# Reading an antibody interface on the penicillinase repressor

A glutamate sits in a loop of the penicillinase repressor, with an aspartate right beside it. This acidic pair lies within the site that our antibody Fv is modelled to bind.

Target sequence: MVEHLTKSELAIMEVMWDQEDALTATEIIKVSGDKEWKNSSVHLLVNALLEKKFIEVVGFKKTTKNYARTFKPTMTREQYLTRKVLGHMQPEEKMNIYKKLLKEIDDPESLRDIKRNIDARLKVLANQ

Starting Fv: VH: QVQLVQSGAEVKKPGSSVKVSCKASGGTFDSKAVHWVRQAPGQGLEWIGRINPLLGITNYNQKFKGRATITADKSTSTAYMELSSLRSEDTAVYYCARAYNHRPSDFDYWGQGTLVTVSS VL: QIQLTQSPSSLSASVGDRVTITCSASSSSYYLYWYQQKPGKAPKAWIYYVSRLQSGVPSRFSGSGSGTDYTLTISSLQPEDFATYYCQQRDFGTRTFGGGTKVEIK

Here is the predicted structure of the unmutated complex.
Amino acid sequence: MVEHLTKSELAIMEVMWDQEDALTATEIIKVSGDKEWKNSSVHLLVNALLEKKFIEVVGFKKTTKNYARTFKPTMTREQYLTRKVLGHMQPEEKMNIYKKLLKEIDDPESLRDIKRNIDARLKVLANQ
Amino acid sequence: QVQLVQSGAEVKKPGSSVKVSCKASGGTFDSKAVHWVRQAPGQGLEWIGRINPLLGITNYNQKFKGRATITADKSTSTAYMELSSLRSEDTAVYYCARAYNHRPSDFDYWGQGTLVTVSS
Amino acid sequence: QIQLTQSPSSLSASVGDRVTITCSASSSSYYLYWYQQKPGKAPKAWIYYVSRLQSGVPSRFSGSGSGTDYTLTISSLQPEDFATYYCQQRDFGTRTFGGGTKVEIK
């Protein structure tokens, strides 16, 4: 999996994460409004995202003349950010990040929620 | 803060149609899909469909395909759900709902509900 | 084509009881949610992404699960927790609710 996204590719991902729909390239253009990229480049950017497996074809939609592919993200925004931060890190480096992130949490209920998730994860791993 | 206000209760005869409105205030109307969910008396929640107000894209539960029509008017920040060929089993409370942008829940905001009674 | 099966459809319990509600999906998803609904009211968002509590939800609630099997647990039932709970999944352009679990006073 290719982990690097250009500024324009990430901007398309942000548009797609915000819409919650499977979109055609034309629909991506429409919801983007006055974005920094040119509309003519959207098809190239979509093809690059497909190649990098950040989006996938999930159907087809009739247009005025033909059918257009519809796309959705292969991962959530949160999954992407997690992979970007933690990708290629050694386990010890990941642990240091987790510890620092926990120190940034001031809400005890958020910490309790994290603890419940840790316990649930440990149970899953114990059953493997 | 998004608020969703729905049109009032309706009593309809079998075979007729009903059109329920859902006016949004606060927040950006066209940034998120508006969903329609119904609940018959004593029954569970049933997703009908949704519309993306900016794009006009609709998706429907297959059960309602051909009978439900969901539309939106951006100029009035109002979504509509029309259900045709009404039957007594269509008696239900009809809700509109939407997610808030970047919020984790799928249905963060719900309208107050609209009771539609189909009686012969 | 996700189908969600909740069980039980109803249960009776006393204040202080531990309550567990299950939701079985026909396919796995990160987008598993729980909603609480009281009679005469619209549903409220309760748990998102399987296990994360919505703001204002008491810590006695928890969500867990992976793959196709999910649970909502109330560790010590309180009077305000008597309600109907729905699981819900997002899938490709559509949404599916479970049948609901009504939690009643014994």

Numbering runs sequentially along each chain. Binder residues carry VH or VL, and the rest are the target's. Every structure and outcome here is computed, with nothing measured in a lab.

At the start, the glutamate, E20, forms salt bridges with VL R90 and VL R95, while D21 pairs with VH R50. VH L54 and VH L55 rest on the helix around V31.

## 1. VL Y49->F/S51->T

Problem: Is this variant predicted to bind less well than the starting design?

Solution: Yes, less well. VL S51 originally hydrogen-bonds to N117, while VL Y49 has no consistent partner. The variant cannot be placed reliably, so contacts cannot explain the loss. The start remains the running best.

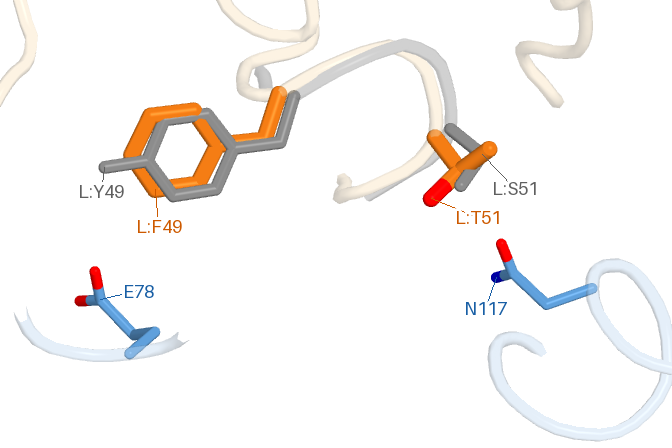
VL Y49->F/S51->T near E78 and N117, with old side chains gray, new ones orange and target residues blue. Here and below, any dashes link polar atoms that lie close in one sampled model; the text follows the consensus of the predictions, so the two can differ.

## 2. VH N59->H / VL Y30->I

Problem: In predicted binding, is this pair an improvement or a regression?

Solution: An improvement, and it becomes the running best. VH N59 only grazes D21, whereas histidine hydrogen-bonds to D21 and the E20 backbone. VL I30 packs against E78, where tyrosine had no lasting contact. The pose also shifts, and either substitution could be responsible.

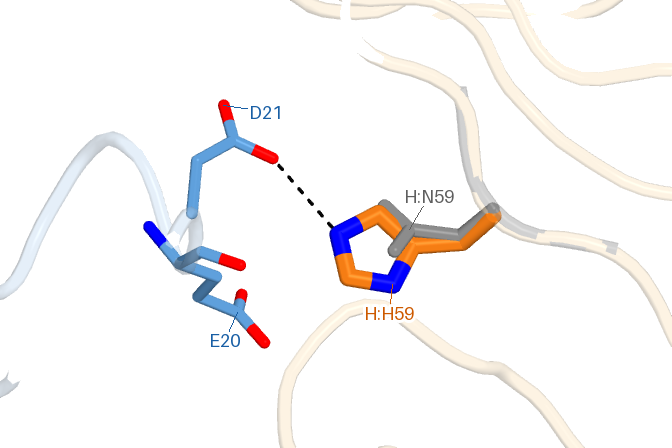
VH N59->H beside E20 and D21.

## 3. VL R90->F/F92->W

Problem: Is this variant worth pursuing for binding?

Solution: Yes, it is predicted to bind better, and both substitutions carry forward. VL F90 trades a salt bridge with E20 for packing. VL W92 keeps the contacts with E20, D21 and K72 and adds P73. In the shifted pose, VH H35 hydrogen-bonds to E20 and VH R103 pairs with D18. Broad rings seem to suit this loop, though neither earns the credit alone.

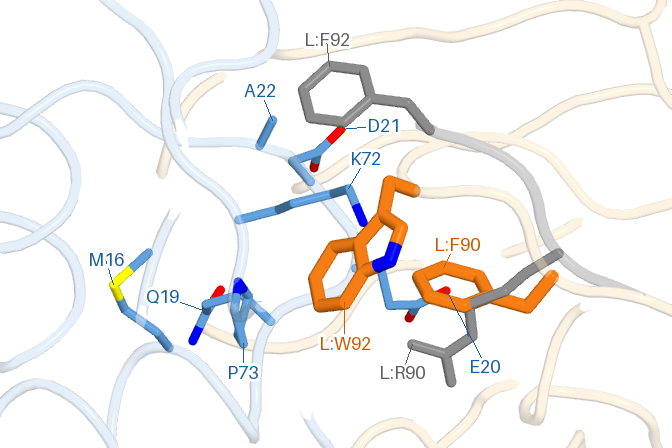
VL R90->F/F92->W around E20, D21, K72 and P73.

## 4. VH L54->F

Problem: Would this variant bind less well than the running best?

Solution: No, it is predicted to bind about as well. Leucine touches V31, and phenylalanine reaches K30 too. The extra surface apparently adds little, and leucine stays.

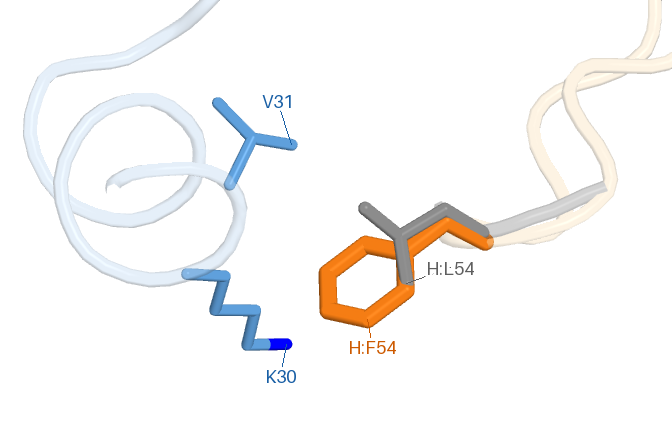
VH L54->F beside K30 and V31.

## 5. VH A33->K

Problem: Does this substitution improve predicted binding or set it back?

Solution: It sets it back. Alanine just brushes E20, while lysine hydrogen-bonds to the Q19 backbone. The pose moves, separating VH H35 from E20 and VH R103 from D18. There may be too little room for a long side chain.

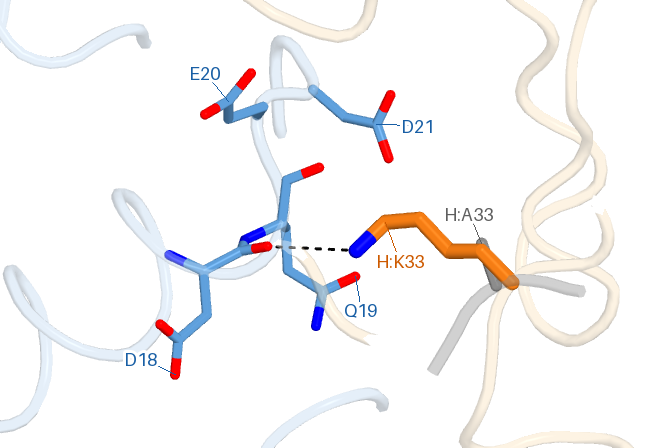
VH A33->K near D18, Q19, E20 and D21.

## 6. VH L54->Y / VL W92->F

Problem: Is this pair worth pursuing?

Solution: No, predicted binding is far worse. In the running best, VH L54 meets V31 and VL W92 spans E20, D21, K72 and P73. The variant has no dependable pose. The smaller ring at VL 92 may contribute, but earlier designs accommodate it, so the cause is unresolved.

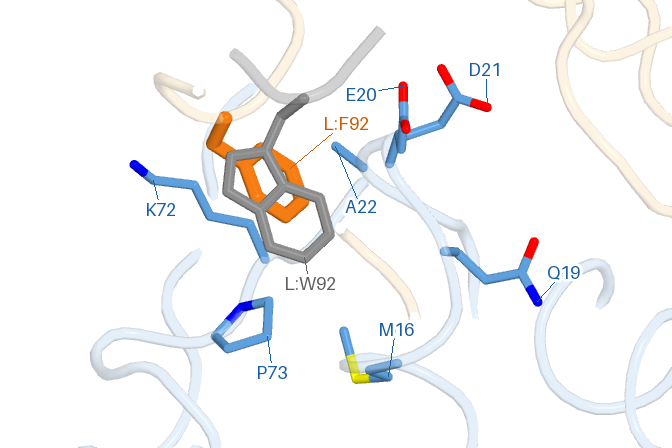
VL W92->F among E20, D21, K72 and P73.

## 7. VL W92->K

Problem: Would lysine here weaken predicted binding?

Solution: Yes, greatly. Tryptophan's broad contact gives way to a complex that cannot be modelled with confidence. Although E20 and D21 are acidic, a flexible positive side chain seems a poor replacement for a flat ring.

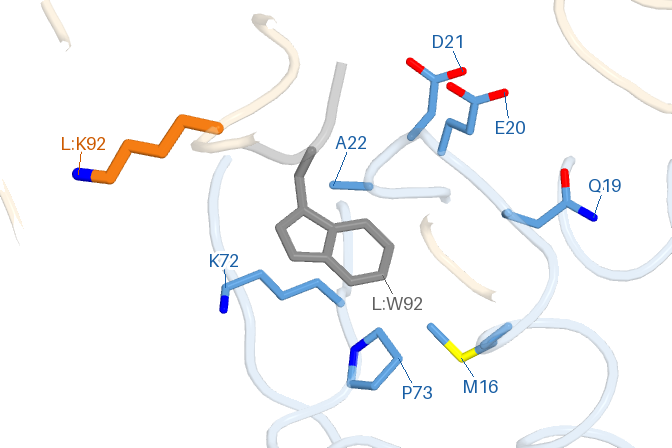
VL W92->K among E20, D21, K72 and P73.

## 8. VH H35->K

Problem: Is this variant an improvement or a regression over the running best?

Solution: A predicted regression. The hydrogen bond to E20 becomes a salt bridge, but VH H59 and VH I57 lose contacts with D21, and acidic VH D106 ends up near E20. Those costs plausibly outweigh the new charge pair.

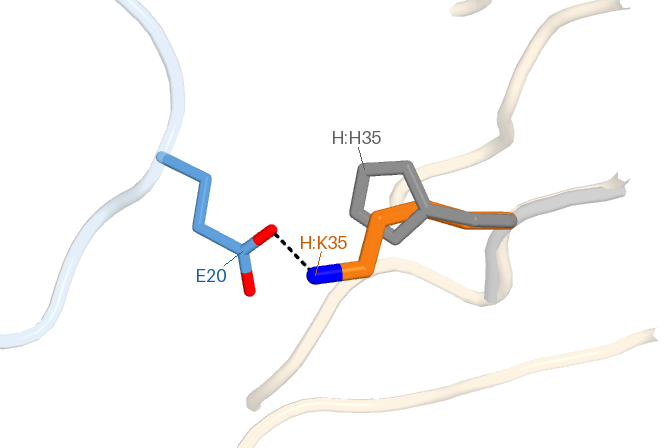
VH H35->K beside E20.

## 9. VH A33->N/L54->Y

Problem: Are these substitutions worth keeping for binding?

Solution: No, the variant is expected to bind worse. VH N33 presses on E20, which alanine hardly reaches. VH Y54 keeps V31 and adds packing and a hydrogen bond to the K30 backbone. However, VH L55 loses E27 and VH H59 loses its bond to D21, suggesting that added bulk disturbs the neighbours.

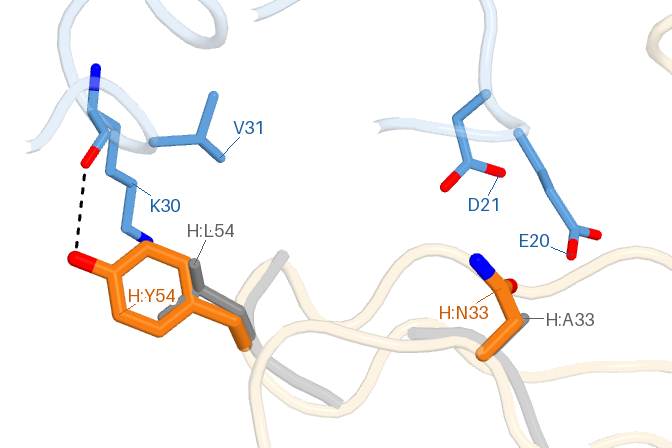
VH A33->N/L54->Y with E20, D21, K30 and V31.

## 10. VH R50->S / VL Y31->D

Problem: Is this variant expected to bind less well than the running best?

Solution: Yes, less well. Serine gives up the salt bridge from VH R50 to D21, and aspartate keeps little of the packing between VL Y31 and T76. VH R103 also leaves D18. The two substitutions' effects cannot be separated.

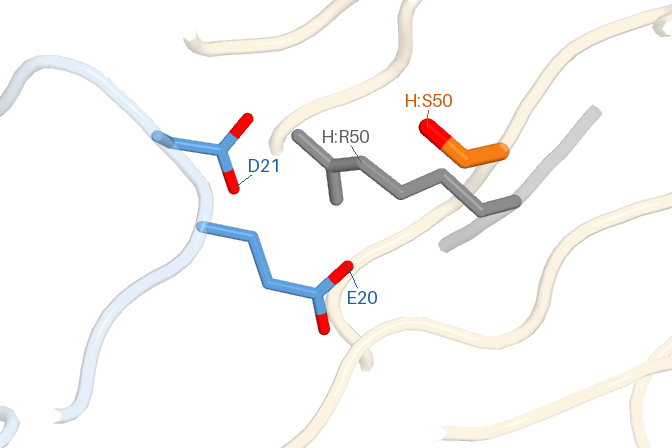
VH R50->S beside E20 and D21.

## 11. VL Y31->T/R95->H

Problem: For predicted binding, is this a step forward or back?

Solution: Neither; it performs on par and is not kept. Threonine retains only a trace of tyrosine's T76 contact, and histidine drops arginine's salt bridge to E20. New contacts may compensate: VH R50 and the VH A33 backbone engage E20, and VH H102 bonds to D18 as VH R103 lets go.

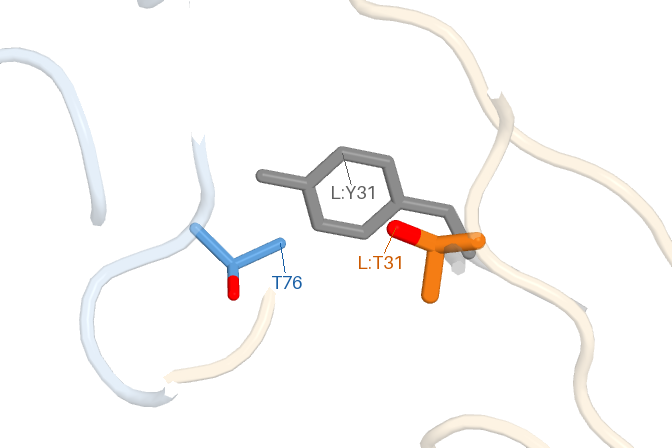
VL Y31->T beside T76.

## 12. VH L54->D / VL F90->K

Problem: Is this variant worth taking further?

Solution: No, it is predicted to bind far worse. VH D54 exchanges packing against V31 for a hydrogen bond from its backbone to K30. VL K90 replaces ring packing on E20 with a salt bridge. The pose shifts, and VH H35 loses E20. Charge may substitute poorly for nonpolar contact at either position or both.

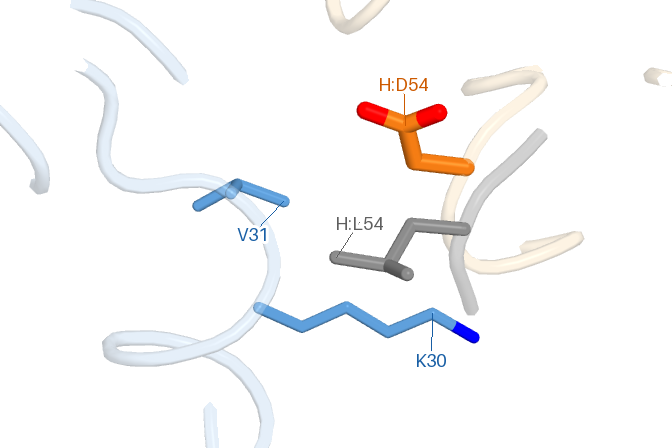
VH L54->D beside K30 and V31.

## 13. VL I30->L

Problem: Would leucine here bind less well than the running best?

Solution: Yes, according to the prediction. Isoleucine sits against T76 and Q79, while leucine only skims them. The two are isomers, so the position of the branch probably matters.

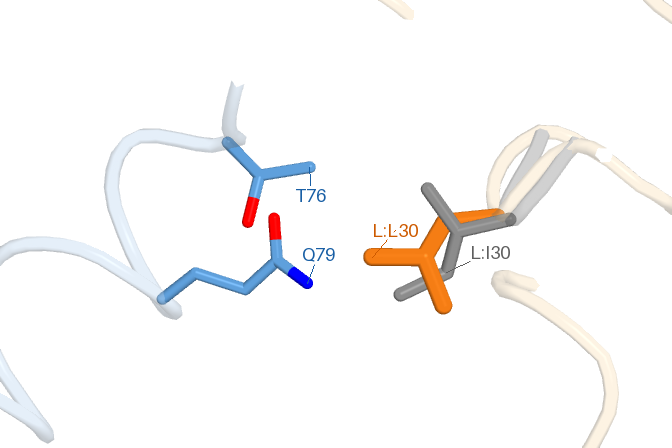
VL I30->L beside T76 and Q79.

## 14. VL R52->N

Problem: Is this substitution an improvement or a regression?

Solution: A large predicted improvement, and it is kept. Arginine forms a salt bridge with E78, whereas asparagine merely grazes N117. Meanwhile VL L53 gains packing against N117 and A120, and VL S62 against A120. Removing the long arginine may let this face of VL settle onto that helix.

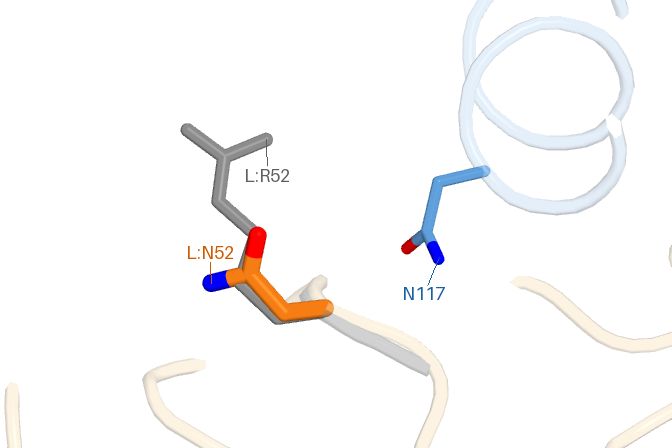
VL R52->N beside N117.

## What this target wants

The best design overall combines VH N59->H with VL Y30->I/R52->N/R90->F/F92->W. Its interface is modelled confidently, and it is predicted to bind far better than the start.

Final Fv: VH: QVQLVQSGAEVKKPGSSVKVSCKASGGTFDSKAVHWVRQAPGQGLEWIGRINPLLGITHYNQKFKGRATITADKSTSTAYMELSSLRSEDTAVYYCARAYNHRPSDFDYWGQGTLVTVSS VL: QIQLTQSPSSLSASVGDRVTITCSASSSSIYLYWYQQKPGKAPKAWIYYVSNLQSGVPSRFSGSGSGTDYTLTISSLQPEDFATYYCQQFDWGTRTFGGGTKVEIK

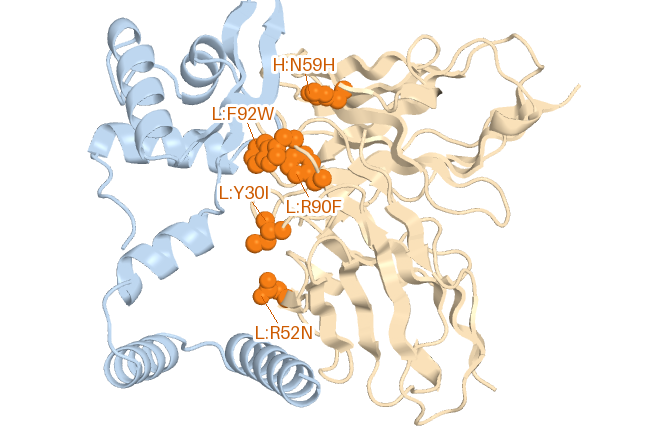
The final complex, with the target pale blue, the binder pale orange and substituted side chains as orange spheres.

Around E20 and D21, the predictions favor aromatic packing backed by polar contacts: tryptophan at VL 92, phenylalanine at VL 90, histidines at VH 35 and VH 59, and arginine at VH 50. Of these, only VL 92 and VH 35 are tested alone. VH 33 seems best kept small.

On the flanks, they favor leucine or phenylalanine at VH 54 against V31, and isoleucine at VL 30. They also favor the shorter, neutral asparagine at VL 52, with VL L53 and nearby framework residues lying along the helix from D113 to K123.

They argue against adding lysine simply because the loop is acidic. Every variant that does so fares worse, even when a salt bridge forms.